The starting design was a 70-residue minibinder that laid its second and third helices against a bacterial winged helix-turn-helix transcriptional regulator. All structures were modeled, and every outcome was a prediction drawn from those models rather than a measurement.

Target sequence: MQFHQTVNHLLSRVATAHRSRIEKRLAAIGIHSGQLAILFELWKTDGRRQVDLASELRLAPPTINKTLTGMIDLGLVTRERLEDDARSTRIFLTDAGEQMRQVIEAEWLEIEEEMLTALTETERLILFDLLTKLKHFYFGTEPEE

Starting binder sequence: SAREAFDELADEAEEVIRALGPGNEFANFFARVVRRVRKRIESSSDPEEQARLAYRLLRSMADIGRQKLQ

Predicted complex (target, then binder):
Amino acid sequence: MQFHQTVNHLLSRVATAHRSRIEKRLAAIGIHSGQLAILFELWKTDGRRQVDLASELRLAPPTINKTLTGMIDLGLVTRERLEDDARSTRIFLTDAGEQMRQVIEAEWLEIEEEMLTALTETERLILFDLLTKLKHFYFGTEPEE
Amino acid sequence: SAREAFDELADEAEEVIRALGPGNEFANFFARVVRRVRKRIESSSDPEEQARLAYRLLRSMADIGRQKLQ
């Protein structure tokens, strides 16, 4: 059996291509994946310390500082430093940063629908079921009680 | 075309941005996004594709701006 004829290869190729479509759409409006990761964290909990965001996302200080600067320039977040201690620097969503949640969620669903046009309605149901079984194999297994 | 659709949406965006006012955080963000998209289209080897990639996200932002005016 050829490496390229395996389920492993197909899963990798499809997942990478699908993720690339989402990333391309966001990049077209000036939002890259690093900025999106920060938005997700702030949508969970606004006003996070910059050092805590860096730790959560495993980003080096120069990297997160550059990423946040781009977000501030766009108007997605603000940065407030309490006193003259850089470790007290906190990051807050602007109204635009908060509103982008629904914009990105809507795009997520549209990109999914685009991919699914390659499938019949029956195939969509089968795919969802199969992916759910595989998800349970990796993440959702609890011993039967 | 995707470029023509973008031009029409950009005109609509300018109207919405102006109506929201210079102190509106969303309007300022939206204005920056429109400028960046226009620049990317102008500098792209495939302007139609760049316009197509941005359109739906820009439409969503314009809809939010209109909702804020109501």
């Amino acid at each position: 059996m050829q490496f390229h004829q395996t389920v492993n290869h197909l899963l990798s190729r499809v997942a990478t291509a699908h993720r690339s479509r989402i990333e391309k759409r966001l990049a077209a409006i000036g939002i890259h994946s690093g900025q999106l990761a920060i938005l997700f964290e702030l949508w969970k909990t606004d006003g996070r310390r910059q050092v805590d965001l860096a730790s959560e996302l495993r980003l080096a200080p120069p990297t997160i500082n550059k990423t946040l600067t781009g977000m501030i320039d766009l108007g997605l977040v603000t940065r407030e430093r309490l006193e003259d201690d850089a470790r007290s620097t906190r990051i807050f969503l602007t109204d635009a940063g908060e509103q982008m949640r629904q914009v990105i969620e809507a795009e997520w669903l549209e990109i999914e629908e685009e991919m699914l046009t390659a499938l019949t309605e029956t195939e969509r149901l089968i795919l969802f079921d199969l992916l759910t079984k595989l998800k349970h194999f990796y993440f959702g297994t609890e011993p039967e009680e | 075309s995707a470029r023509e659709a973008f031009d029409e949406l950009a005109d609509e965006a300018e109207e919405v941005i102006r109506a929201l006012g210079p102190g509106n955080e969303f309007a300022n963000f939206f204005a920056r996004v429109v400028r960046r998209v226009r620049k990317r289209i102008e500098s792209s080897s495939d302007p139609e594709e760049q316009a197509r990639l941005a359109y739906r996200l820009l439409r969503s932002m314009a809809d939010i701006g209109r909702q804020k005016l109501q």

On binder helix 2, F29 sat among target L74, L76, A96 and M100, while on helix 3, L57 lay against target R25, L26, I29 and E107. Binder V33, V37 and L58 also gathered around target I29. At the edges of this largely nonpolar patch, binder K68 formed a salt bridge with target D95, and binder R56 paired with target E107 and E114.

## Mutant K68E

The helix 3 replacement K68E was predicted to destabilize the complex greatly. Lysine had paired with target D95 and rested against Q99, whereas glutamate made only a hydrogen bond to Q99. Binder E25 also came close to target D95, so an attraction had probably given way to a cluster of repelling acids.

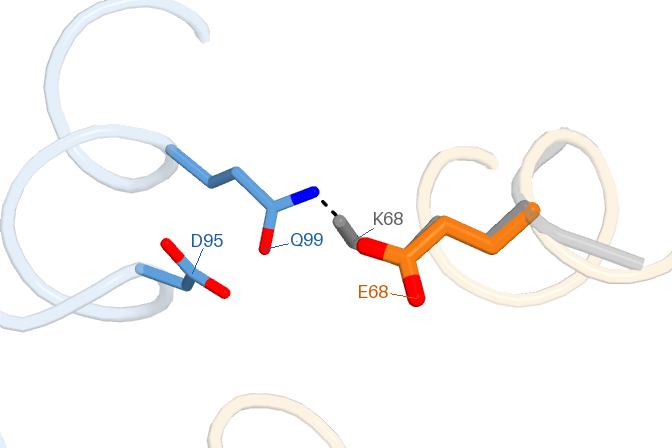
K68E beside target D95 and Q99, with the old side chain gray, the new one orange and target residues blue. Only one of the repeated predictions is pictured each time, with dashes for its possible hydrogen bonds; the description keeps to bonds found in a majority of the models.

## Mutant F29V/R36K

Replacing two helix 2 residues, F29V and R36K, ranked far lower than the parent sequence. Valine touched target L74, G75 and A96 but missed L76 and M100, which the ring had reached. Lysine kept arginine's contact with target L74. Lost nonpolar packing was the likelier cause, although the replacements were not separated.

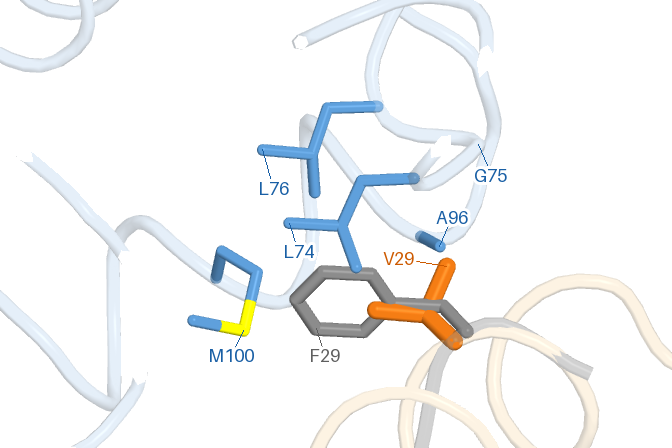
F29V with target L74, G75, L76, A96 and M100.

## Mutant V37I/Q50A

For V37I on helix 2 with Q50A on helix 3, the predicted effect was strongly negative. Isoleucine still met target I29, and alanine gave up only a marginal contact with target A28. However, binder V33 lost target I29 and binder L57 lost target L26, suggesting that the pair disturbed neighboring packing.

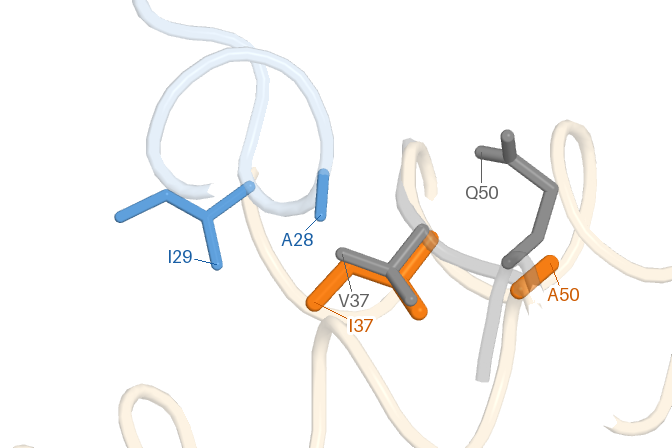
V37I and Q50A with target A28 and I29.

## Mutant F29I

Predicted binding was sharply reduced by F29I alone. The binder could not be placed reliably, so its new contacts were unknown. Isoleucine is hydrophobic, but its short, branched shape presumably could not span target L74, L76, A96 and M100 as the flat ring had.

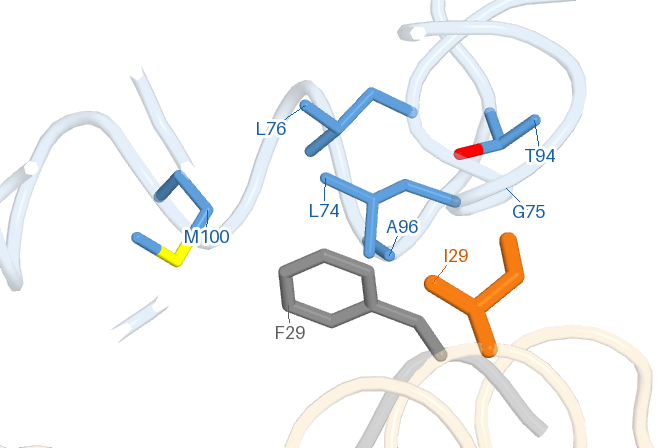
F29I overlaid on the parent pose, with target L74, G75, L76, T94, A96 and M100.

## Mutant R36K/S60K

Combining R36K with S60K on helix 3 ranked higher, and this mutant became the parent sequence. Binder K36 stayed against target L74, while K60 kept serine's contact with target V103 and extended to A106. Binder R56 also gained a salt bridge to target E110. A longer, positive side chain at binder position 60 plausibly suited a nonpolar surface bordered by glutamates, but neither replacement could be credited alone.

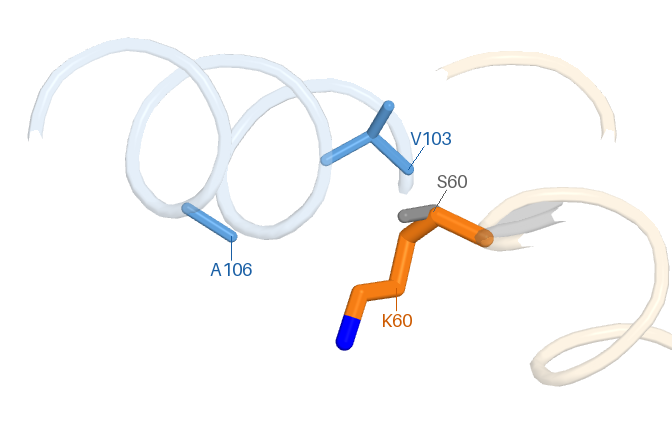
S60K with target V103 and A106.

## Mutant L57Y/L58M

The adjacent helix 3 replacements L57Y and L58M were expected to hurt badly. Both leucines had covered target I29, and the mutant yielded no trustworthy arrangement of the complex. Their snug aliphatic fit may have been lost, though no new contacts were available to confirm this.

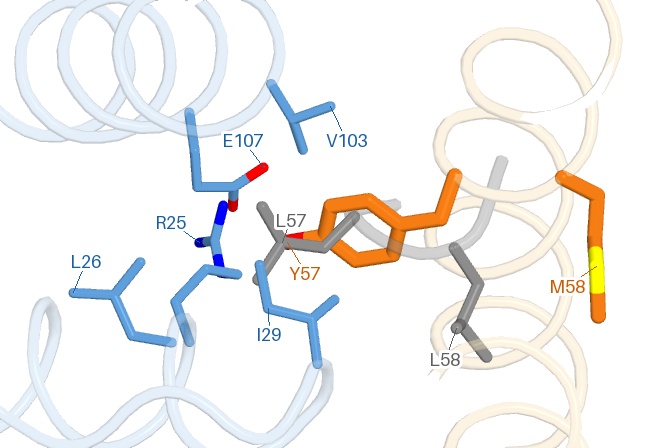
L57Y and L58M with target R25, L26, I29, V103 and E107.

## Mutant R56S

On helix 3, R56S was predicted to stabilize the complex and joined R36K and S60K in the parent sequence. Arginine had formed salt bridges with target E107, E110 and E114, but had also lain near the positive target R25. Serine hydrogen-bonded to E107 and E110, and binder R52 no longer approached target R25 either. Relief of charge repulsion apparently outweighed the lost salt bridges.

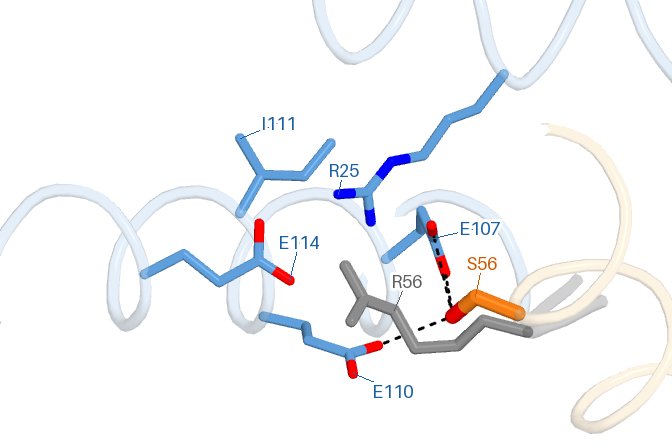
R56S with target R25, E107, E110, I111 and E114.

## Mutant V37Y/S56A

With V37Y and S56A, the design ranked far below the new parent sequence. Its position on the target was uncertain. Tyrosine may have been too large for valine's place beside target I29, and alanine lacked the hydroxyl that had bonded to target E107 and E110. Either could have contributed.

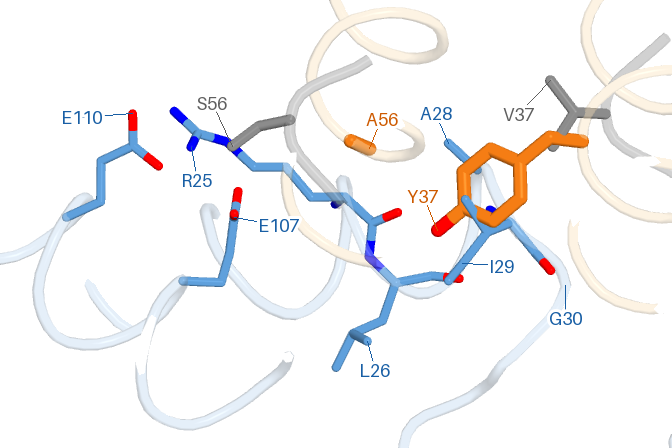
V37Y and S56A overlaid on the parent pose, with target R25, L26, A28, I29, G30, E107 and E110.

## Mutant L57Y

On its own, L57Y had a strongly negative predicted effect. Tyrosine retained leucine's partners and added target V103 and I104, yet binder L58 lost contact with target I29. The ring probably wedged the surfaces apart or buried its hydroxyl unfavorably, despite touching more of the target.

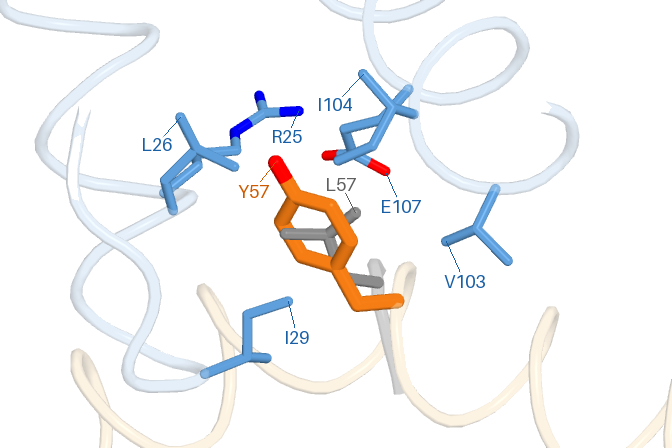
L57Y with target R25, L26, I29, V103, I104 and E107.

## Mutant L53M

Predicted binding was essentially unchanged by L53M on helix 3, which was not carried forward. Leucine had leaned on target K24, and methionine reached R25 as well. Extra contact with such flexible, charged residues seemed to offer little.

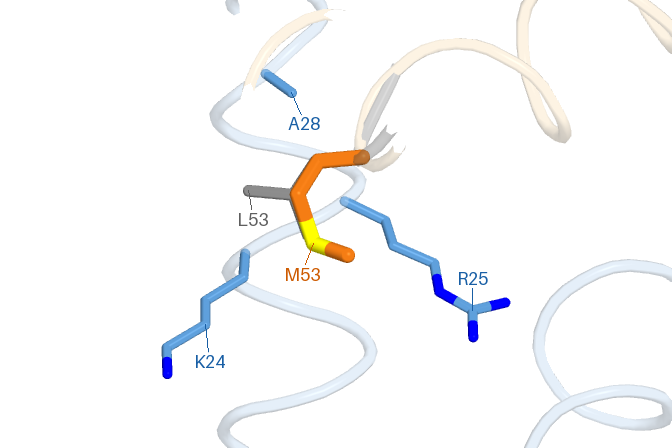
L53M with target K24, R25 and A28.

## Mutant A54R

A54R, also on helix 3, was predicted to destabilize the complex severely. Arginine touched target A28 as alanine had, but binder V37 and L58 both parted from target I29. A small residue here likely allowed the helices to approach closely.

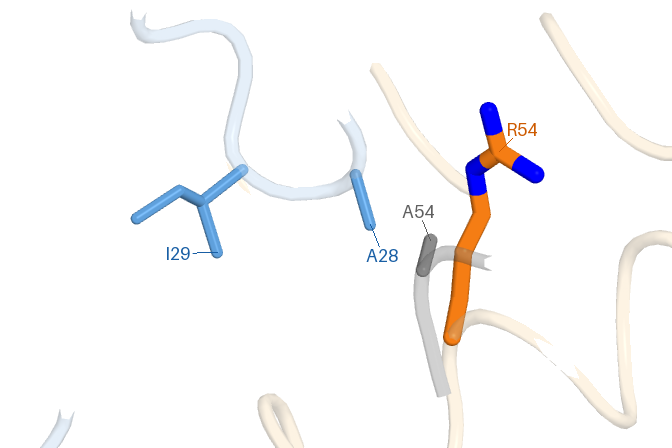
A54R with target A28 and I29.

## Mutant V33L/K60Y

Pairing V33L on helix 2 with K60Y greatly reduced predicted binding. In the parent sequence, V33 met target I29, while K60 lay across target V103 and A106 and formed salt bridges with E107 and E110. No dependable model of the mutant complex emerged. Tyrosine could not supply that charge, and leucine may have crowded I29, but both explanations remained tentative.

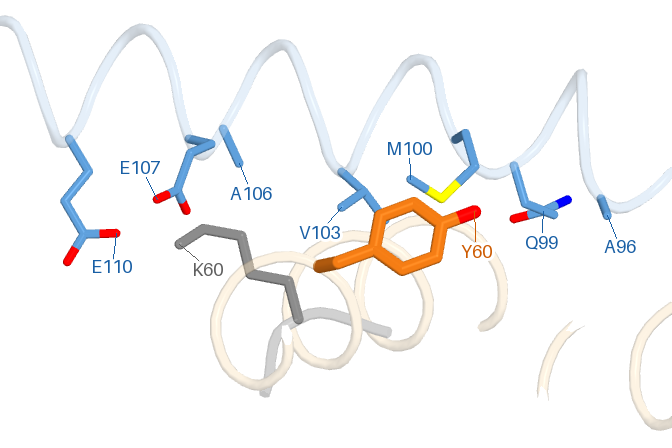
K60Y overlaid on the parent pose, with target A96, Q99, M100, V103, A106, E107 and E110.

## Mutant E25M

The helix 2 replacement E25M ranked lower. Methionine touched target T94 and D95 but lacked glutamate's hydrogen bond to the D95 backbone, and binder R32 lost its bond to the target L74 backbone. This edge appeared to favor a hydrogen-bonding side chain over nonpolar contact.

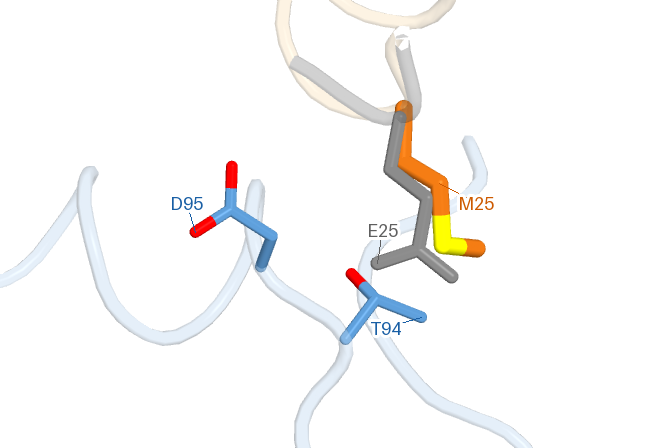
E25M with target T94 and D95.

## Mutant R40W/S56A

The predicted effect of R40W on helix 2 together with S56A was large and negative. Tryptophan extended arginine's contact with target A28 to I29 and G30, whereas alanine only grazed target R25 and E107. Losing serine's hydrogen bonds was a plausible cost, although the bulky indole could also have been responsible.

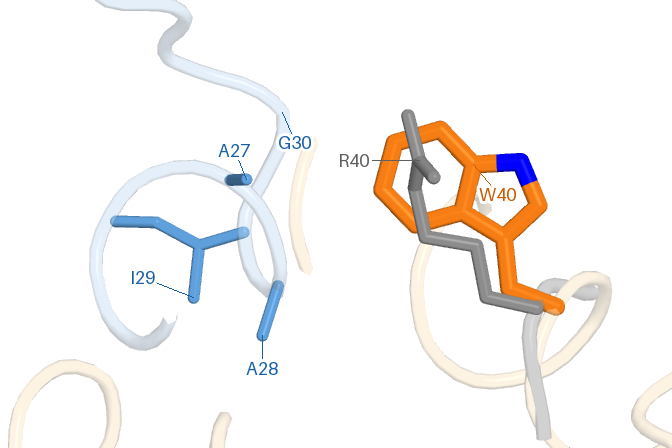
R40W with target A27, A28, I29 and G30.

## Mutant F26H/Q50N

F26H on helix 2, made with Q50N, was expected to hurt. Phenylalanine had covered target A96 and Q99, but histidine held no consistent contact, and binder K68 lost target D95 and Q99. Binder position 50 merely brushed target A28 before and after, which pointed to the smaller, more polar ring without isolating it.

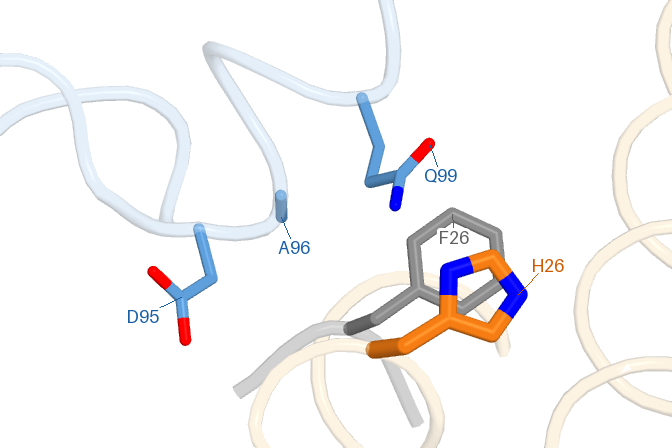
F26H with target D95, A96 and Q99.

## Mutant F29W/L58F

The mutant carrying F29W and L58F ranked much lower. Tryptophan stayed in phenylalanine's site and hydrogen-bonded to the target L74 backbone. However, binder F58 and V33 were both out of contact with target I29, although binder M61 now reached it. The added bulk seemed to have rearranged the central packing unfavorably.

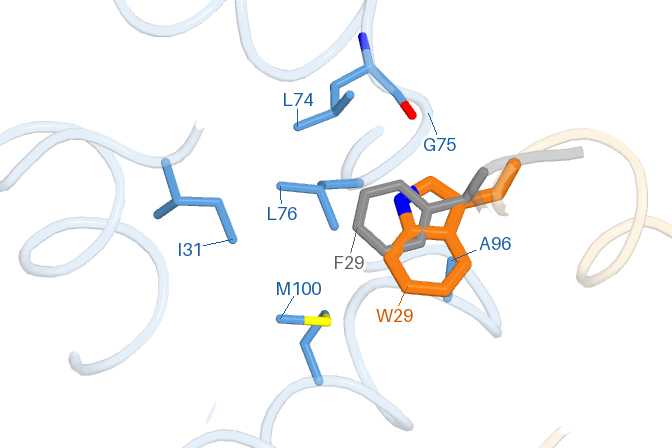
F29W with target I31, L74, G75, L76, A96 and M100.

## Mutant L20M/I64L

L20M on helix 1 and I64L on helix 3 left predicted binding about the same, and neither was kept. Binder position 20 remained off the interface, and L64 met target Q99 and Q102 as isoleucine had. Binder K60 lost target V103 and binder K68 lost target Q99, with no evident net cost.

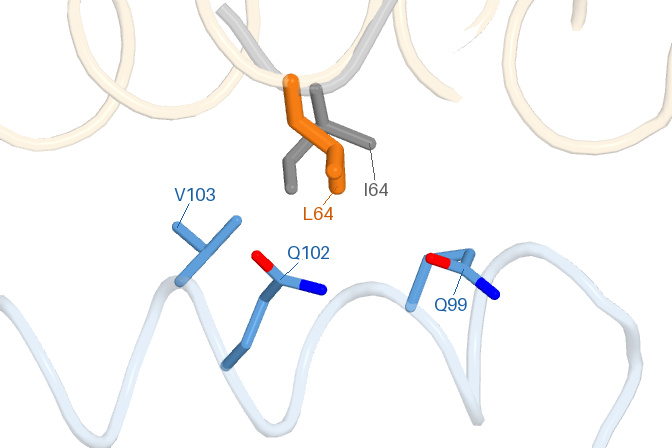
I64L with target Q99 and Q102.

## Mutant R32K

The predicted effect of R32K on helix 2 was roughly neutral, so the parent sequence was retained. Lysine preserved the hydrogen bond to the target D73 backbone and the packing against L74. Arginine's additional bond to the L74 backbone appeared dispensable.

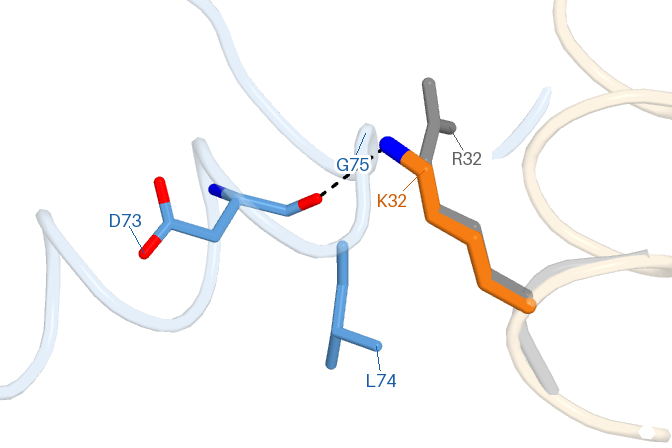
R32K with target D73, L74 and G75.

## The resulting design

The best design overall carried R36K, R56S and S60K. It ranked higher than the starting design, and its interface was modeled with confidence.

Final binder sequence: SAREAFDELADEAEEVIRALGPGNEFANFFARVVRKVRKRIESSSDPEEQARLAYSLLRKMADIGRQKLQ

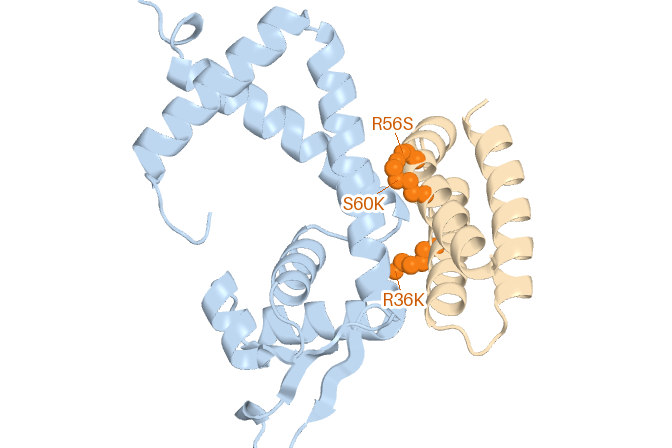
The whole final complex, with the target pale blue, the binder pale orange and the side chains introduced by R36K, R56S and S60K as orange spheres.

The predictions favored a closely fitted nonpolar center. This meant phenylalanine at binder position 29 against target L74, L76, A96 and M100, leucine at binder position 57 beside target L26 and I29, and a small residue at binder position 54 opposite target A28. Binder V33, V37 and L58 around target I29, and binder F26 over target A96 and Q99, also seemed worth preserving, although they were replaced only in double mutants.

At the rim, the predictions favored polar side chains matched to their surroundings: binder K68 near target D95, binder E25 bonding to that residue's backbone, and a small, neutral hydrogen-bond donor at binder position 56 facing target E107 and E110. Lysine at binder position 60, favored jointly with K36, complemented the same glutamates. Binder positions 32, 53 and 64 tolerated conservative replacements. The changes to avoid, by these predictions, were extra bulk around target A28 and I29, a smaller branched residue in place of binder F29, an acid at binder position 68, and positive charge close to target R25.